Mutating a minibinder against an enoyl-CoA hydratase

The starting design is a 90-residue minibinder that lays two helices across the (R)-specific enoyl-CoA hydratase of Pseudomonadota. Every structure and binding effect here comes from a computer prediction, not a measurement.

Target sequence: MTIFSNFTYEELTIGQTASMTRQVTADDVKAFALVTHDYNPAHLDNEYAEQSQFKGVIAHGMWTAGLLSALIGTKFPGLGTIYLNQSLSFRRPVHIDDTLTATLTVKSKDDSKKWVVLDCQVTNQEGKAVVTGEAQVIPPTEKTSREAVKLDDFTLRQTFTE

Starting binder: LEFQLAIVMRQQDILAGKYKVVYDKMDVAQSEIVKLEIAGDKSKAAVKRLKEAKEILATLEEQQGSLLMQGEVLLPKHLKLRAQIKAANQ

Binder helix 1 runs over strands and loops, pairing acidic side chains with the target's K55, R92, K107 and K128. Helix 2 passes target R91 and rests against the stretch from target Y48 to F54. Each variant is made from, and compared with, the best design so far, called the baseline. Residues belong to the binder unless marked as the target's.

What happens when helix 1 takes D24T and E37M together?

Result: The variant scores far below the baseline and is dropped. D24 forms salt bridges with target R92 and K128, and E37 forms one with target K107, despite lying near the target's acidic E134. Losing both charges plausibly costs these attractions, but the model cannot place the variant reliably, and neither mutation can be singled out.

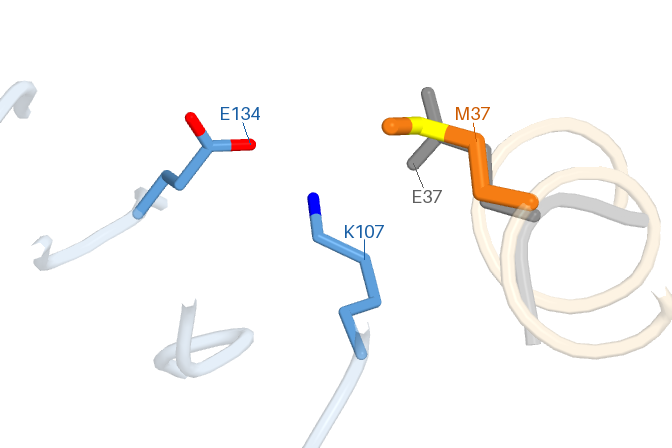
E37M beside target K107 and E134, with the old side chain gray, the new one orange and target residues blue. Throughout, dashed lines are the polar contacts of just the one model drawn; the discussion ignores those that don't recur across predictions.

How does I38E, in helix 1, fare?

Result: Computed binding goes down sharply, so I38 stays. Isoleucine lies against target strand residues T105 and K107, whereas glutamate leaves the binder's position uncertain. Even with a lysine nearby, this spot seems to call for nonpolar bulk more than a negative charge.

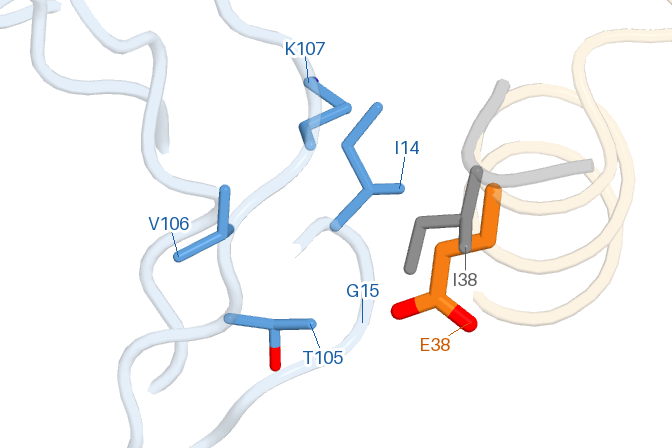
I38E, overlaid on the earlier design's pose, with target I14, T105 and K107.

What does L75H do in helix 2?

Result: The modelled interaction gets much stronger, and this variant becomes the baseline. Like leucine, histidine nestles against target Y48, Q51 and S52, and it adds a hydrogen bond to the backbone of target Y48. Elsewhere, Q64 loses its bond to the backbone of target R91. A flat ring may fit this partly polar surface better than a branched chain, so the new bond need not be the cause.

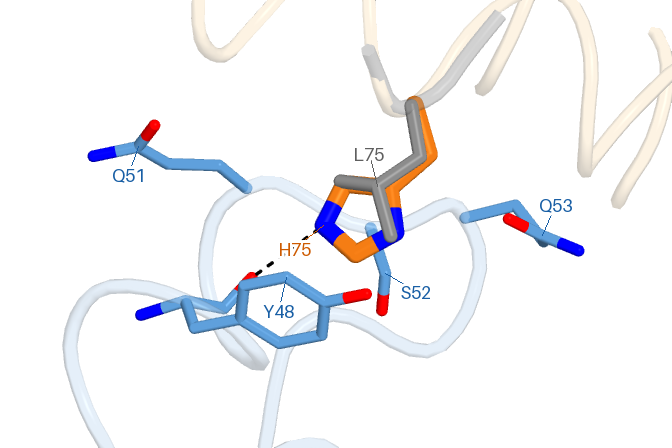
L75H among target Y48, Q51, S52 and Q53.

And H78F, one turn farther along?

Result: The mutation is computed to be unfavorable and is set aside. Both rings touch target Q51, but only histidine can hydrogen bond to its backbone. L79 and R82 also lose contact with that residue, as R82 shifts to target E47. A looser hold on target Q51 may outweigh the contacts gained elsewhere.

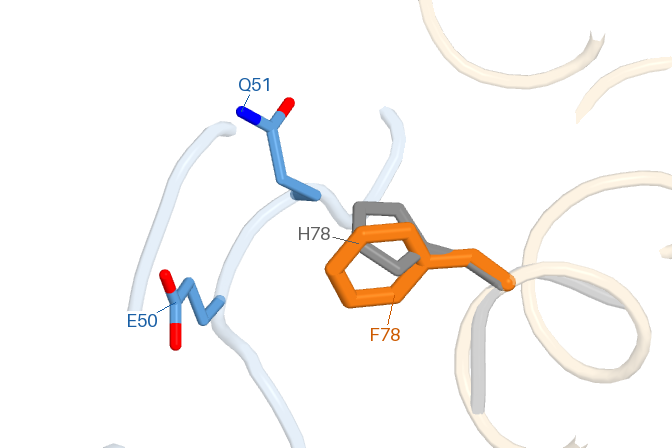
H78F next to target E50 and Q51.

What comes of combining Q12L and D27Y in helix 1?

Result: By the model, this variant is far less likely to bind, and the baseline stands. Leucine cannot reproduce the hydrogen bond from Q12 to the backbone of target Q51, nor tyrosine the salt bridge from D27 to target R92. Either loss could matter, and no dependable arrangement emerges to examine.

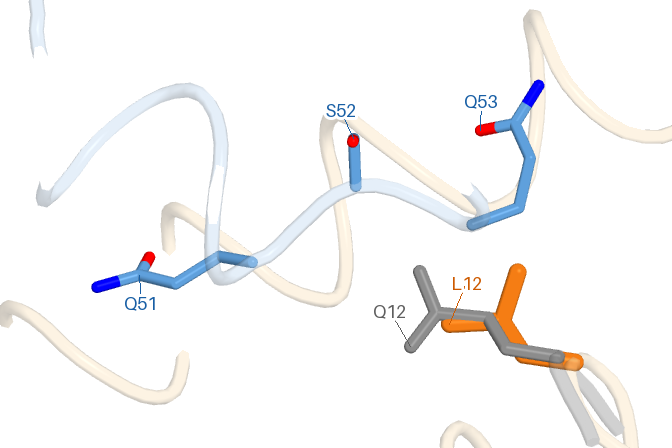
Q12L, overlaid on the earlier design's pose, with target Q51, S52 and Q53.

How does helix 2 respond to E61P?

Result: The modelled interaction gets much weaker, so E61 is retained. Glutamate forms a salt bridge with target R91, while proline makes no lasting contact, and Q30 also comes away from target T132. Proline lacks the backbone hydrogen that a helix uses for bonding, so distortion may compound the lost charge.

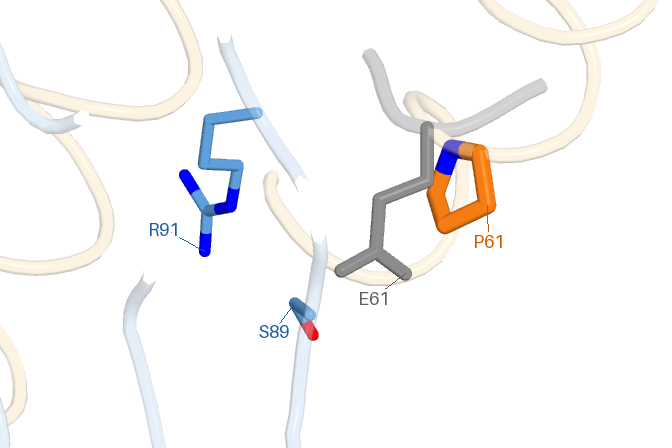
E61P near target S89 and R91.

What about D27E with I38V, both in helix 1?

Result: The pair scores far below the baseline and is discarded. E27 keeps the salt bridge to target R92 and also reaches target K128 and the backbone of target A129. The smaller V38 only grazes target K107, where isoleucine sits snugly. Lost packing or an overlong acid could be responsible, but with other contacts also gained, the structure does not clearly explain so large a fall.

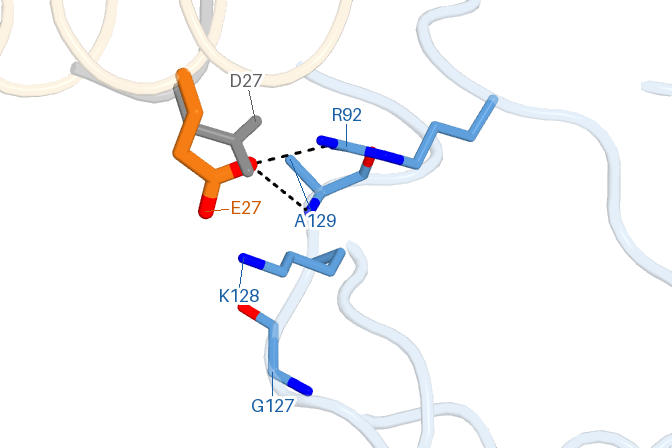
D27E with target R92, K128 and A129.

What is the effect of D24Y in helix 1?

Result: Computed binding goes down, and D24 remains. Aspartate bridges target R92 and K128, whereas tyrosine merely brushes the arginine. A compact acid appears to suit these basic loop residues better than a large neutral ring.

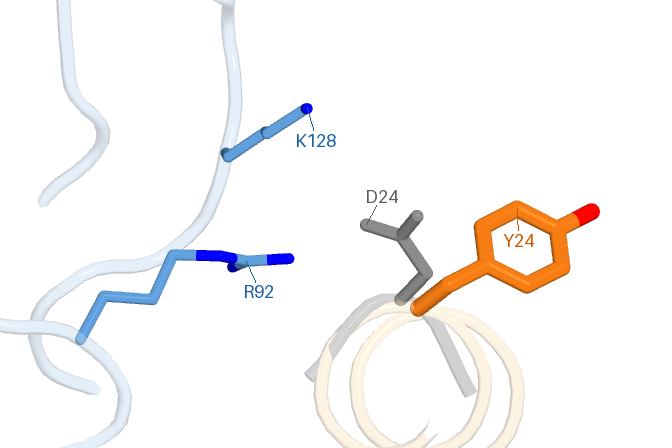
D24Y beside target R92 and K128.

How do K20E in helix 1 and L79M in helix 2 perform together?

Result: The variant scores above the baseline, and both mutations are carried forward. K20 has no stable partner, but E20 forms salt bridges with target R92 and K128. M79 rests on target Y48 and Q51, as leucine does. The charge reversal suits the basic patch and flexible methionine may fit more closely, but their contributions cannot be separated.

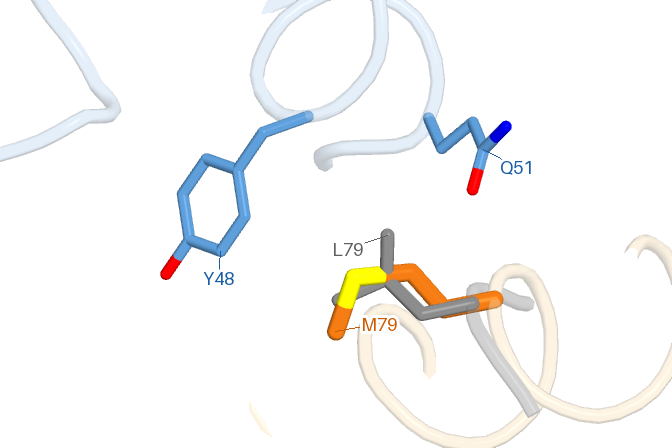
L79M against target Y48 and Q51.

What follows from I56T and V73A in helix 2?

Result: Computed binding is essentially unchanged, and neither is adopted. One mutation adds polarity and the other trims a side chain, but neither position steadily engages the target before or after, which probably explains the indifference.

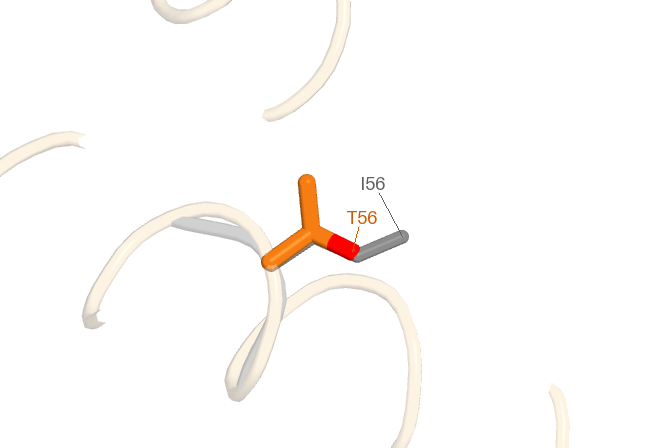
I56T, with no target residue close enough to draw.

Where do H75F and K77E, also in helix 2, leave the design?

Result: It scores about level with the baseline, which is kept. F75 still lies against target Y48, Q51 and S52 but lacks histidine's hydrogen bond to the target backbone. Position 77 has no consistent contact with either charge. Unless K77E masks a loss, this suggests that the ring at 75 matters more than the bond.

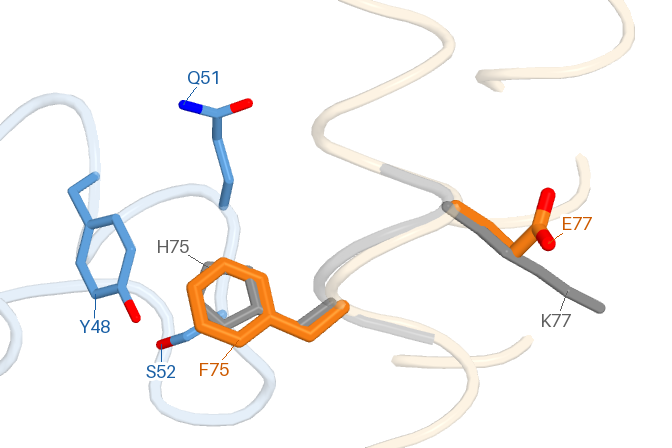
H75F and K77E, with target Y48, Q51 and S52.

What does V73A do alone?

Result: The modelled interaction holds about steady, and V73 stays. Neither valine nor alanine maintains contact with the target, consistent with this helix 2 position lying outside the interface.

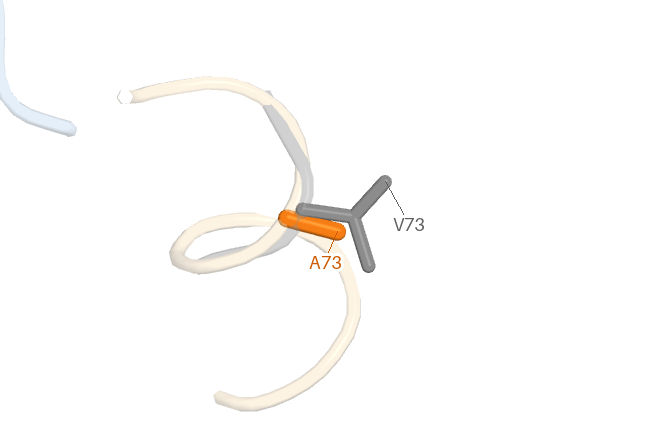
V73A, with no target residue near enough to show.

How does D27N play out in helix 1?

Result: It is computed to be strongly unfavorable and is not kept. Asparagine is nearly the size of aspartate but uncharged. The salt bridge to target R92 disappears, leaving only glancing contact with target K128 and A129, and Y23 loses its hydrogen bond to the backbone of target R91. The charge at 27 seems to anchor this part of the helix.

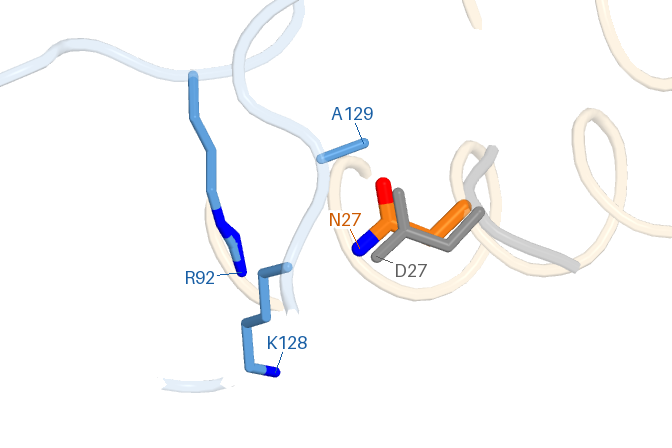
D27N near target R92, K128 and A129.

What changes with Y19R in helix 1?

Result: The variant is more likely to bind, by the model, and takes over as the baseline. Tyrosine hydrogen bonds to the side chain of target Q53, while arginine bonds to both its side chain and its backbone. E20 also settles against target R92, and Q64 gains a hydrogen bond to target R91. Arginine's reach and multiple donor groups probably suit this loop.

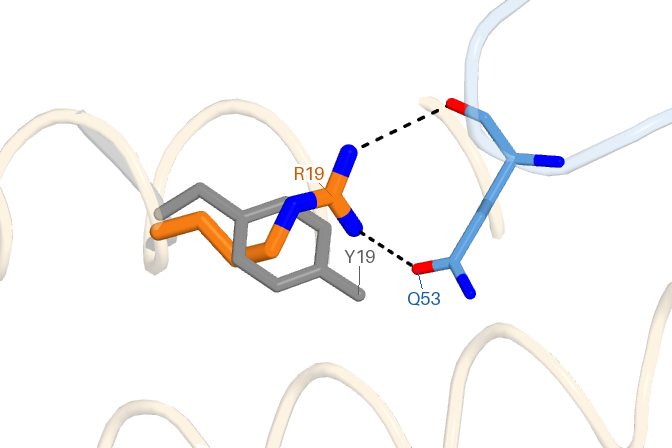
Y19R beside target Q53.

And Q30D, farther along the same helix?

Result: Computed binding stays about the same, so Q30 remains. Aspartate exchanges glutamine's contact with target T132 for a salt bridge to target R91, while Q64 loses its hydrogen bond to that arginine. The gain and the losses may cancel.

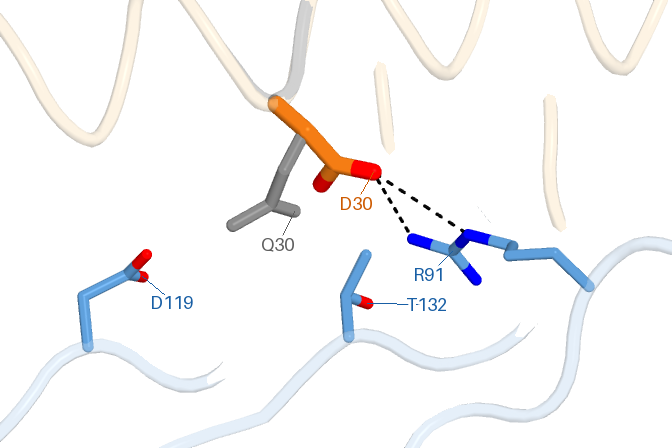
Q30D with target R91, D119 and T132.

The best design overall carries Y19R, K20E, L75H and L79M. Its computed binding is far above that of the start, and its interface is predicted with confidence.

Final binder: LEFQLAIVMRQQDILAGKREVVYDKMDVAQSEIVKLEIAGDKSKAAVKRLKEAKEILATLEEQQGSLLMQGEVLHPKHMKLRAQIKAANQ

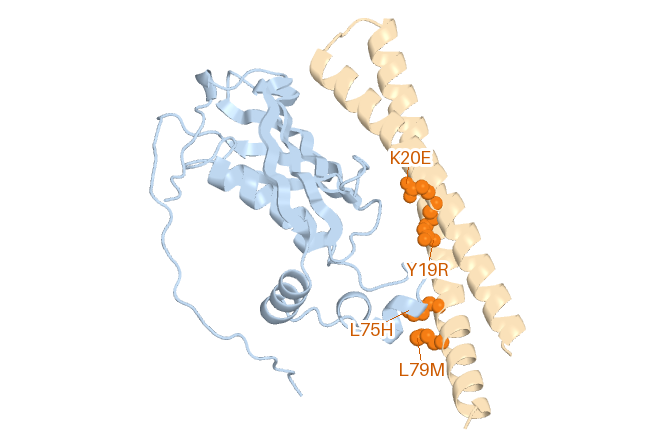
The final complex, with the target pale blue, the binder pale orange and side chains that differ from the start as orange spheres.

Against this target, the predictions favor an acidic face on helix 1, with E20, D24 and D27 meeting the basic patch of target R92 and K128. They also favor a long hydrogen bond donor at 19 for target Q53, and isoleucine at 38 against target K107. On helix 2, they prefer E61 paired with target R91, a ring at 75 against target Y48, Q51 and S52, and histidine at 78 to bond with the backbone of target Q51.

The predictions argue against removing the charge at 24 or 27, and against glutamate at 38, proline at 61 or phenylalanine at 78. Even the conservative pairing of D27E and I38V is costly in the model, while the changes tried away from the interface, at 56, 73 and 77, offer no evident gain.